# Nanobody variants against a Herpetosiphon DUF6915 protein

The target is the DUF6915 domain-containing protein from Herpetosiphon: MSHPYYHARSAAQRWGGVWQDYWPIEHWFDSSKSYCIDPRHRMLLHQPYGIELCLEIFGELWQRPSDHQTVPTELIAIQHIQEDFAGTVPSLEQWFDHTTTPAWLRPSTAIAAMCVERFVGNQADYHSFETWFNRPQRYGDDPRYKLLVLNTFAAFLCEQTLGIVWQRPSDAKQIPTRIIAEAIINRMCGGYIPAPLEILKFTPVKPWMSQGAKALSRQFAEALG

The starting nanobody, numbered sequentially along its chain: EVQLVESGGGLVQPGGSLTLSCAASGFTSSNPYDAWYRQAPGKKRELVAGIFRGIPPYYMDSVKGRFTISRDNAKNSVYLQMNSLRAEDTAVYYCARRDLGGRRSGSPKSSWGQGTLVTVSS

Modelled complex:
């Protein structure tokens, strides 16, 4: 069983229900592992910005599918990250420590203007994309934080928050969200859309990134065995 | 407002197979979480399986390996393939949907179908 299974069992032990009740949230936090198998994949979601996305996607109160009782989603999210990092939630500042800036990075906050340049409509049409792509900047002025929204995994997350198909407010036209999200990423990444590894490689692997996860896996392996 | 209609129930022999369908209508999909539940006579309703885009489907232990949940987004439909059916699978099966996406006010409301009866009997 994968690493999210151990988090799901731990959550069920703490708040009740069965591990399947927590699988959607716990797997979601580790879904970036498909893109990078070393512990740097956790940079994408295991921090305060990732917690905010979790609450947006799953709601503030998680209703357990098995018995319909509720657990605050923030508690599930915080515990997942704390189990991976020895009881802490790493900040964006901590994750980005010693991250070099890619030469191709062209960060901007003028997201709606980019959209009007490429797509028809007015800037108000693209407010939801502007809010989404500027969200990491709530956590500091570091332009490197844009890397969290400038990759193919972020395009998938954008679909999870804004829907697979987005309806433009001014004319009701339906447009695949991915088309708009990738146009924004392309503009800020010098003409291409990076895979997550292509942005994560600018951050050195650090020992603290994996120590808590090893302990949790050992705990459940010993119980099984 | 979401409306869910289940179909595909019936009488089947032990070891047989059925496919249940759940057709959804009357709403815009942003990020649905779909699940199948069942209720046997005299028992409480229980979860069977769940599905959410981008996350592997999950199953309760009693059906794992025998049942498969899937979703066809183009048809706005959810399916439950039931194989190796047993007498204890006899129940009314319900599909349920929660819209988990967005920054909408209020709690996401679950919508339920009216159910489809599955009877597994010799």
């Amino acid at each position: 069983m994968s690493h999210p299974y151990y988090h799901a069992r731990s959550a069920a032990q703490r708040w009740g229900g069965v591990w399947q009740d927590y699988w959607p949230i716990e797997h979601w936090f580790d879904s970036s592992k498909s893109y990078c198998i070393d512990p740097r994949h956790r940079m994408l979601l295991h921090q305060p910005y990732g917690i905010e996305l979790c609450l947006e996607i799953f709601g503030e109160l998680w209703q357990r599918p098995s018995d319909h009782q509720t657990v605050p989603t923030e508690l599930i999210a915080i515990q997942h990250i704390q189990e991976d990092f020895a009881g802490t939630v790493p900040s964006l500042e901590q994750w980005f420590d010693h991250t070099t800036t890619p030469a191709w990075l062209r960060p901007s906050t003028a997201i709606a203007a980019m959209c009007v340049e490429r797509f028809v409509g007015n800037q108000a049409d693209y407010h939801s994309f502007e809010t989404w792509f500027n969200r990491p900047q709530r956590y500091g002025d570091d332009p490197r934080y844009k890397l969290l929204v400038l990759n193919t995994f972020a395009a998938f997350l954008c679909e999870q928050t804004l829907g697979i198909v987005w309806q433009r407010p001014s004319d009701a036209k339906q447009i695949p969200t991915r088309i708009i999200a990738e146009a924004i990423i392309n503009r800020m990444c010098g003409g291409y859309i990076p895979a997550p590894l292509e942005i994560l490689k600018f951050t050195p692997v650090k020992p603290w990134m994996s120590q808590g996860a090893k302990a949790l896996s050992r705990q459940f392996a010993e119980a099984l065995g | 407002e979401v409306q869910l209609v289940e179909s595909g129930g019936g009488l089947v022999q032990p070891g047989g197979s059925l496919t249940l369908s759940c057709a959804a209508s009357g709403f815009t999909s942003s990020n649905p979480y779909d699940a199948w539940y069942r209720q046997a006579p005299g028992k409480k309703r229980e979860l069977v399986a769940g599905i959410f885009r981008g996350i592997p489907p999950y199953y309760m232990d009693s059906v794992k390996g025998r049942f498969t949940i899937s979703r066809d987004n183009a048809k706005n439909s959810v399916y439950l393939q039931m194989n190796s059916l047993r007498a204890e699978d006899t129940a009314v099966y319900y599909c349920a949907r929660r819209d988990l996406g967005g920054r909408r006010s209020g709690s996401p409301k679950s919508s339920w179908g009216q159910g489809t009866l599955v009877t597994v009997s010799s």

Every structure and binding effect here is a computational prediction, not a measurement.

## S30G + R53S + G102N

What happens when all three CDR loops change at once? Binder R53 forms a salt bridge with target E159, rests against F156 and I164, and hydrogen-bonds to Q160 through its backbone. Binder S30 grazes target G163 and I164, and binder G102 grazes target E56 and T161.

The result is a large predicted loss of affinity, and the variant cannot be placed reliably on the target. R53 has the most contacts to lose, but this step cannot separate the three replacements.

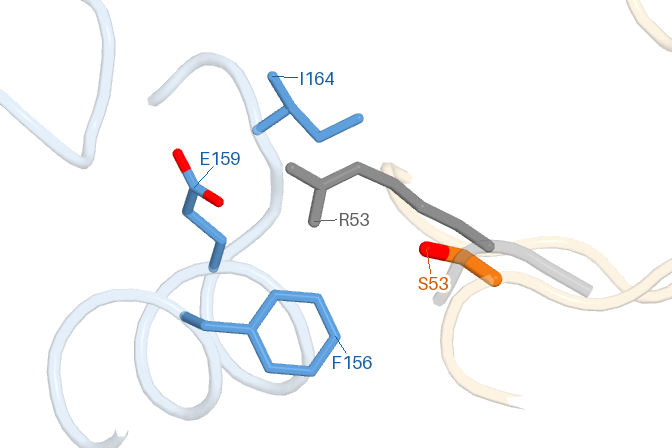
R53S is laid onto the baseline pose beside target F156, E159 and I164, with the old side chain gray, the new one orange and target residues blue. Only one of the repeated predictions is pictured each time, with dashes for its possible hydrogen bonds; the discussion ignores those that don't recur across predictions.

## R53K

How does lysine compare with arginine here? In CDR2, R53 pairs with target E159 but also lies near the target's positively charged R178.

R53K is expected to reduce affinity, and its binding position is uncertain. Since the charge is preserved, shape probably matters too: arginine's flat guanidinium group may reach target E159 and lie against F156 better than lysine's amine does.

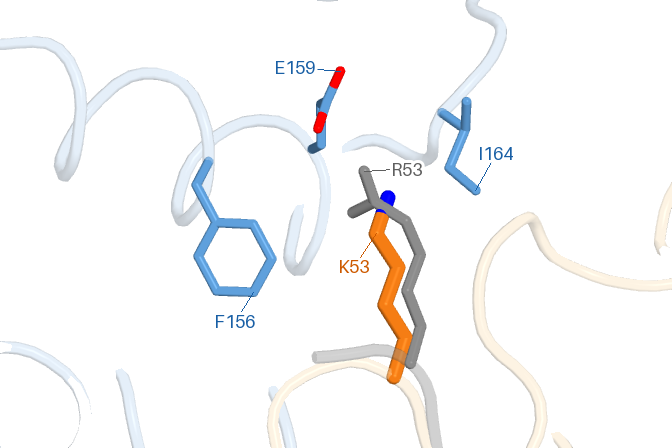
R53K is overlaid on the baseline pose near target F156, E159 and I164.

## R53S

What does serine do at this position alone? It removes both the charge facing target E159 and the long side chain touching F156 and I164.

A large loss is predicted, with no dependable model of the complex. Serine is presumably too short for either interaction, whereas lysine at least retains charge and some reach. This replacement could account for the first step's outcome, though it does not clear the other two.

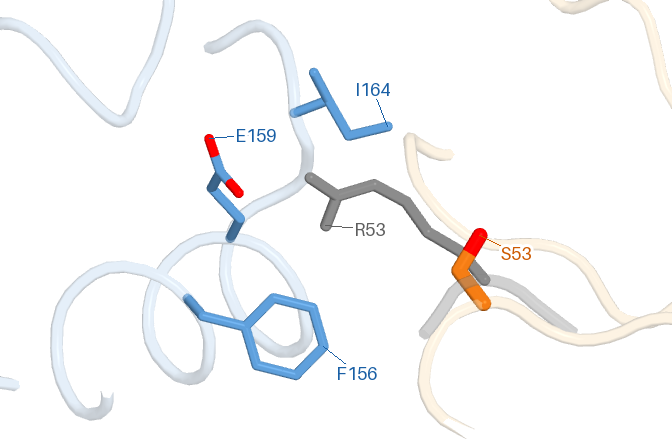
R53S is set on the baseline pose among target F156, E159 and I164.

## N31H + F52H + R98Q

What follows from two histidines and a glutamine? Binder N31 hydrogen-bonds to the backbone of target Q160, and binder F52 lies against target I57 and F58. In CDR3, R98 hydrogen-bonds to both the backbone and side chain of target Q63.

Together they are expected to reduce affinity, and the new contacts are too uncertain to describe. A more polar ring may suit the hydrophobic patch poorly, or hydrogen bonds may be disrupted, but no single cause is isolated.

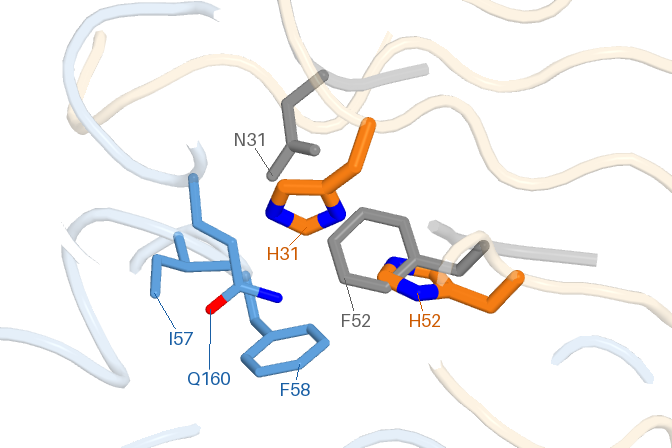
N31H and F52H appear with target I57, F58 and Q160.

## I55W

How does tryptophan fare at position 55? This CDR2 isoleucine sits against target P24, H27 and F58, all in helices.

The predicted loss is large, and no convincing placement emerges. Tryptophan is also hydrophobic, so the likely problem is its bulk against a helical surface with little give.

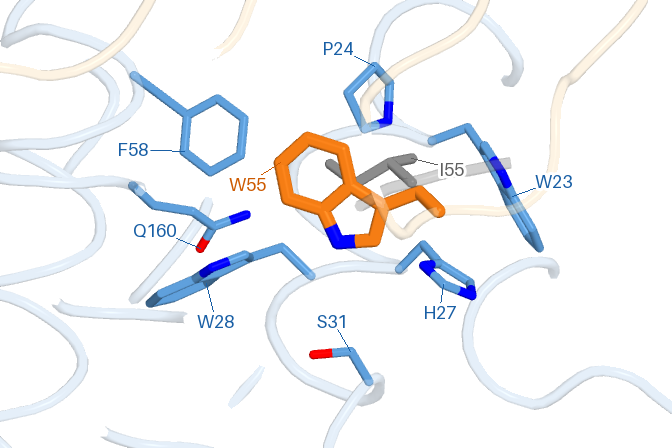
I55W is shown with target residues including P24, H27, W28 and F58.

## G106P

What does proline do in CDR3? Binder G106 has no consistent contact with the target.

G106P is expected to enhance affinity and becomes part of the baseline. The proline only brushes target E60 and L61. Meanwhile, binder F52 leaves target I57, and binder R98 loses its hydrogen bond to the side chain of target Q63. These contacts hardly explain a gain. A plausible reason is that proline restricts a backbone that glycine leaves flexible, holding the loop nearer its bound shape.

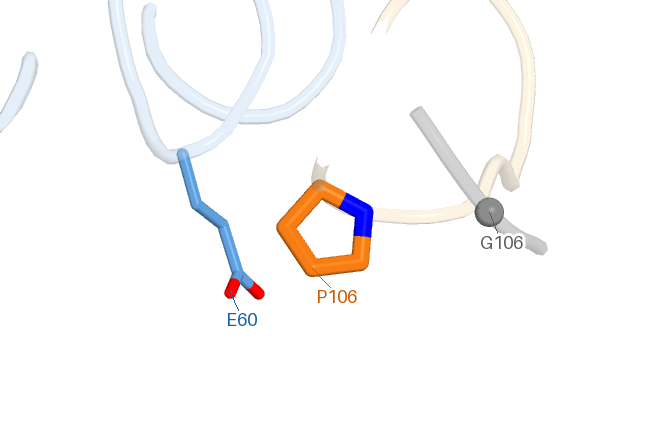
G106P is shown near target E60, with the old binder laid onto the new pose.

## F52N

What if position 52 becomes small and polar? In the new baseline, binder F52 rests against target F58.

Predicted affinity falls sharply, and the binding arrangement is unresolved. Asparagine probably cannot cover the target's aromatic ring as another ring can.

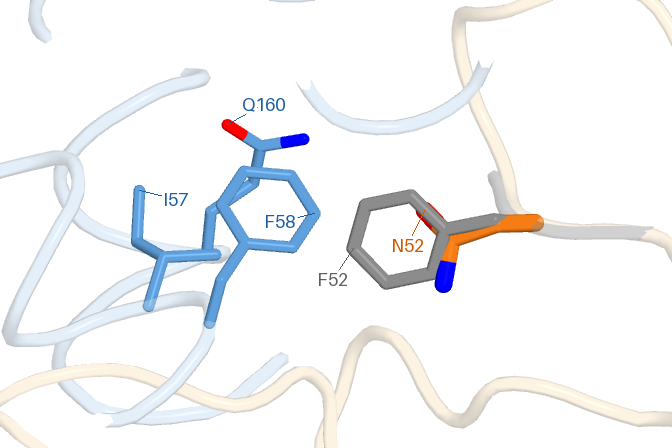
F52N is superimposed on the baseline pose by target I57, F58 and Q160.

## R98D

What comes of reversing the charge at position 98? Binder R98 lies along target Q63, a strand residue, and hydrogen-bonds to its backbone.

This brings a large predicted loss, without a trustworthy pose. Aspartate is short and cannot normally donate a side-chain hydrogen bond, so it probably forfeits the link to the strand.

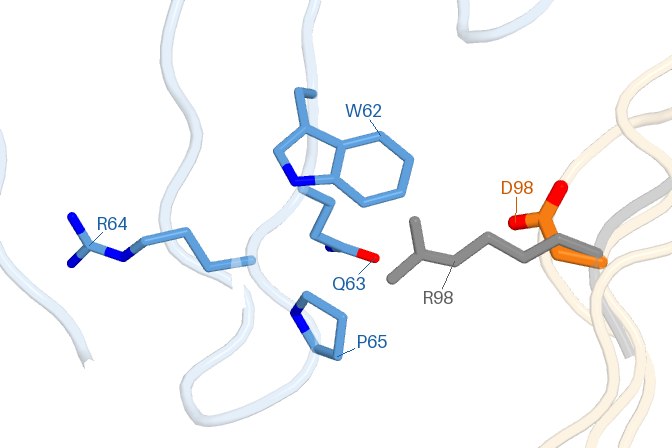
R98D appears beside target W62, Q63, R64 and P65.

## F27L + P56K + R98N

How do leucine, lysine and asparagine fare together? Binder F27 makes no lasting target contact. Binder P56 touches target W23 and H27, with a backbone hydrogen bond to W23, and binder R98 holds the backbone of target Q63.

The combination is expected to reduce affinity. L27 stays clear of the target, while K56 keeps the backbone bond and the contact with target H27 but no longer nestles against W23. N98 only skims target Q63. Elsewhere, binder G101 loses a backbone hydrogen bond to target I57, although binder F52 regains contact with that residue. The missing bonds are a likely cause, but the replacements cannot be judged separately.

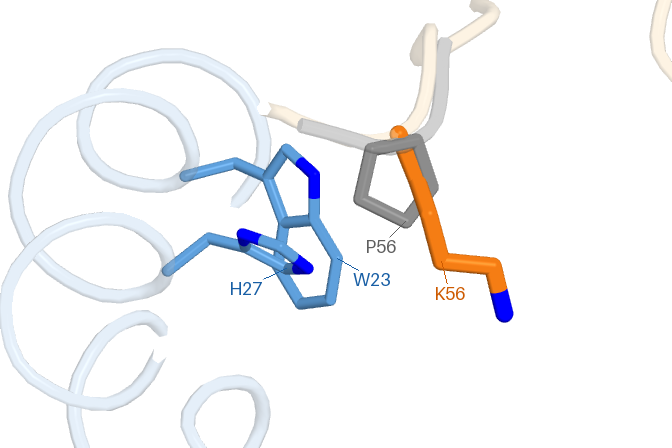
P56K is drawn with target W23 and H27.

## I55Q

What difference does an amide make at position 55? In this baseline, binder I55 contacts target P24, H27 and W28.

I55Q is expected to reduce affinity greatly, and the complex cannot be modelled with confidence. Glutamine is close to isoleucine in volume, which points to polarity: its amide may shed water without finding a partner among these rings.

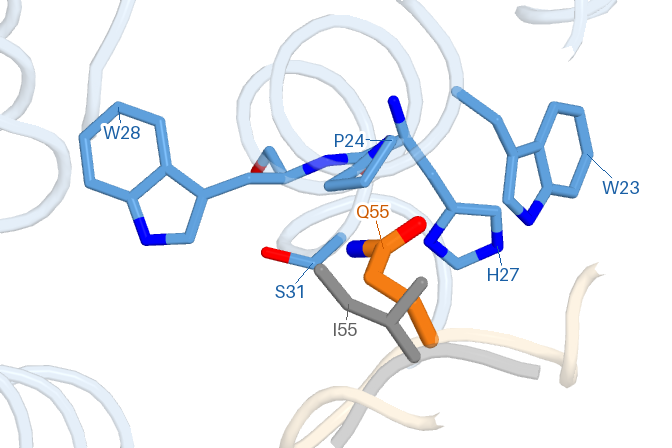
I55Q is laid onto the baseline pose near target W23, P24, H27 and W28.

## R98Y

How does an aromatic side chain behave at position 98? The binder's arginine reaches along target Q63 to its backbone.

Another large loss is predicted, with the placement left in doubt. Tyrosine can donate a hydrogen bond, but its rigid ring probably cannot follow the path of the flexible arginine. It also removes the positive charge.

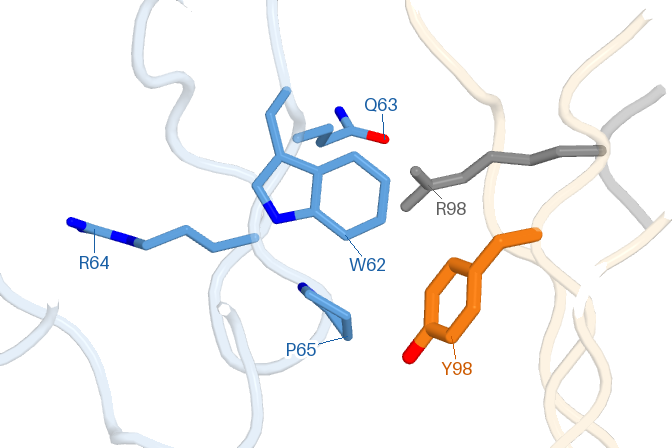
R98Y is shown among target W62, Q63, R64 and P65.

## Y33M + F52Y + R53I

What happens when CDR1 and CDR2 change together? Binder Y33 touches target P65, and binder F52 meets target F58. Binder R53 pairs with target E159 while lying against F156 and I164.

The result is a large predicted gain, and all three replacements enter the baseline. M33 settles against target P24 and W62, Y52 retains target F58, and I53 makes only glancing contact with target F156, Q160 and I164. Binder N31 shifts from target Q160 toward I164 and the backbone of E159. Binder P108 gains target F58, while binder I55 eases off target P24.

Flexible methionine may reach a hydrophobic patch that tyrosine misses, and Y52 preserves the ring that asparagine lacks. The gain belongs to the set, however, and need not mean each member helps.

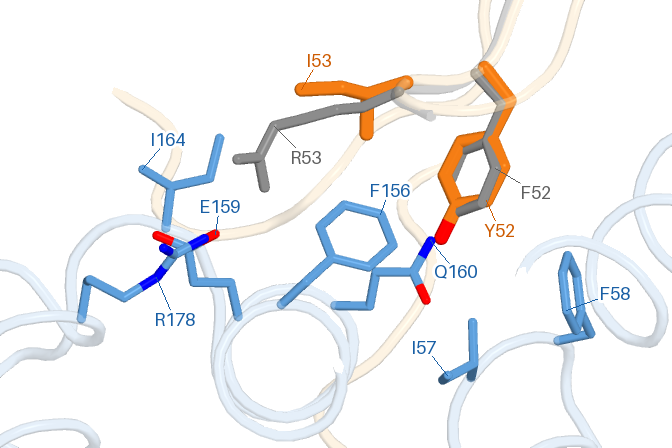
R53I and F52Y appear with target residues including F58, F156, E159, Q160 and I164.

## I53R

What does returning to arginine do in this setting? Binder I53 sits loosely by target F156, Q160 and I164.

I53R is expected to enhance affinity and is carried forward. Arginine recovers the salt bridge with target E159 and contact with F156, apparently outweighing repulsion from R178. Binder N31 returns to target Q160, giving up its bond to E159, and binder L100 picks up target I57. The preceding gain therefore seems to come from Y33M, F52Y or both, despite R53I.

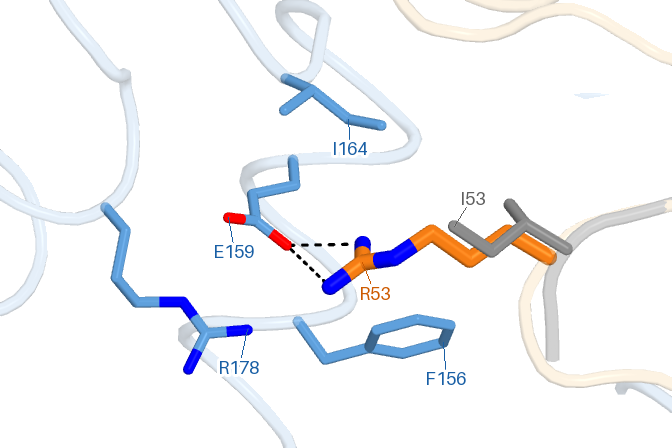
I53R is drawn beside target F156, E159, I164 and R178.

## I55V

What is the effect of one carbon fewer at position 55? Here binder I55 lies against target P24, H27 and W28.

Predicted affinity is essentially unchanged, so the baseline keeps isoleucine. Valine contacts target W23 and H27. Alongside tryptophan and glutamine, this suggests that being compact and nonpolar matters more than the exact contacts.

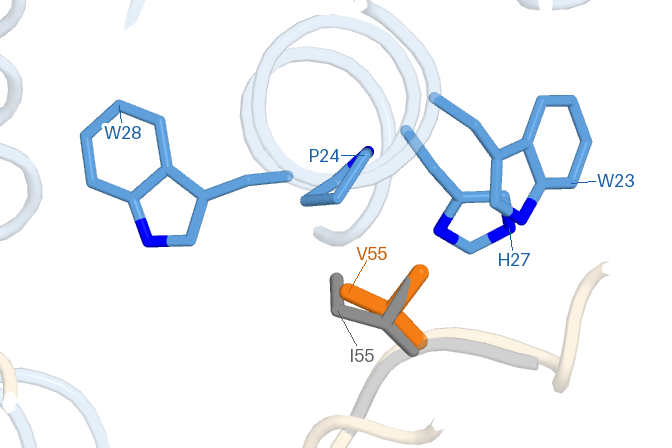
I55V is shown with target W23, P24, H27 and W28.

## R53K + Y59F + R98K

How do three conservative replacements add up? Binder R53 pairs with target E159, binder Y59 hydrogen-bonds through its backbone to target Q20, and binder R98 bonds to the backbone of target Q63.

They produce a large predicted loss and no reliable pose. Phenylalanine could in principle keep a backbone bond, so suspicion falls on the lysines, especially given the earlier R53K step. Neither Y59F nor R98K is tested alone.

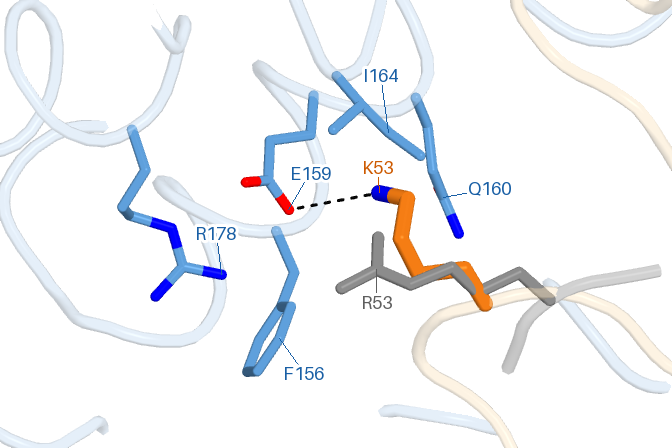
R53K appears among target F156, E159, Q160, I164 and R178.

## S30I

What does a hydrophobic residue do at position 30? This CDR1 serine lightly touches target G163 and I164.

No appreciable change in affinity is expected, and serine stays. Isoleucine makes firmer contact with target G163, but the added contact on this loop probably buries too little to matter.

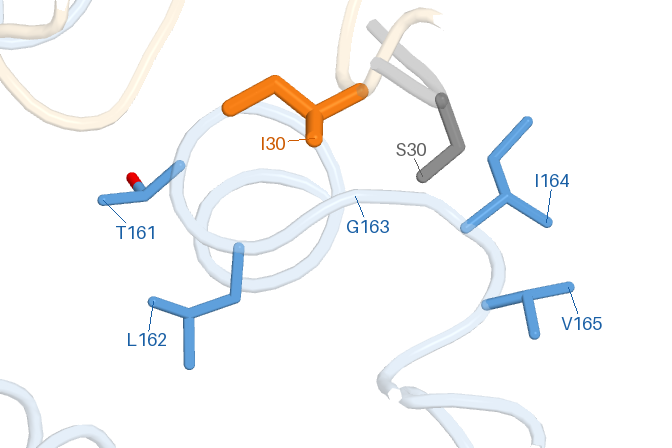
S30I is shown beside target T161, L162, G163, I164 and V165.

## The design with Y33M + F52Y + G106P

The best design of the series has a confidently modelled interface and a large predicted gain over the start: EVQLVESGGGLVQPGGSLTLSCAASGFTSSNPMDAWYRQAPGKKRELVAGIYRGIPPYYMDSVKGRFTISRDNAKNSVYLQMNSLRAEDTAVYYCARRDLGGRRSPSPKSSWGQGTLVTVSS

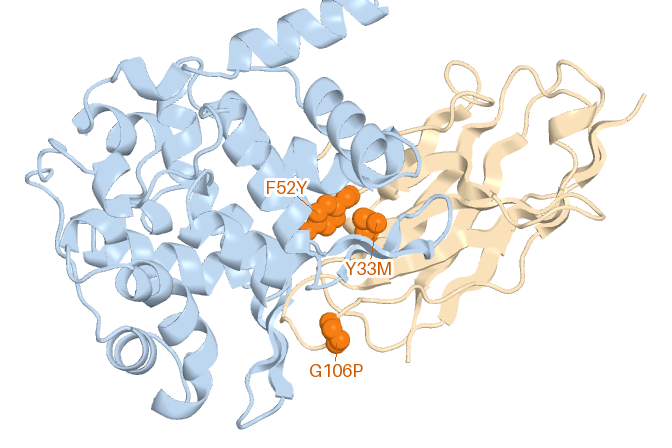
The whole final complex has the target in pale blue, the binder in pale orange and side chains that differ from the start as orange spheres.

What does this target want from a binder? The predictions favor arginine at binder position 53, facing target E159 and F156, and at binder position 98, reaching the backbone of target Q63. They also favor an aromatic ring at 52 against target F58, and a compact hydrophobic residue, isoleucine or valine, at 55 beside target H27.

Binder M33 and Y52 are favored as a pair. In the final model, the methionine meets target P24 and W62, and the tyrosine hydrogen-bonds to target Q160. Proline is preferred to glycine at binder position 106, whose backbone now bonds with those of target E60 and L61. The binder's Y37, L47, Y58, M60, D61 and W112 also line the interface, but their preferences are untested.

The predictions argue against treating lysine as equivalent to arginine at 53, placing aspartate or tyrosine at 98, using a small polar residue at 52 or 53, and putting a bulky or polar one at 55.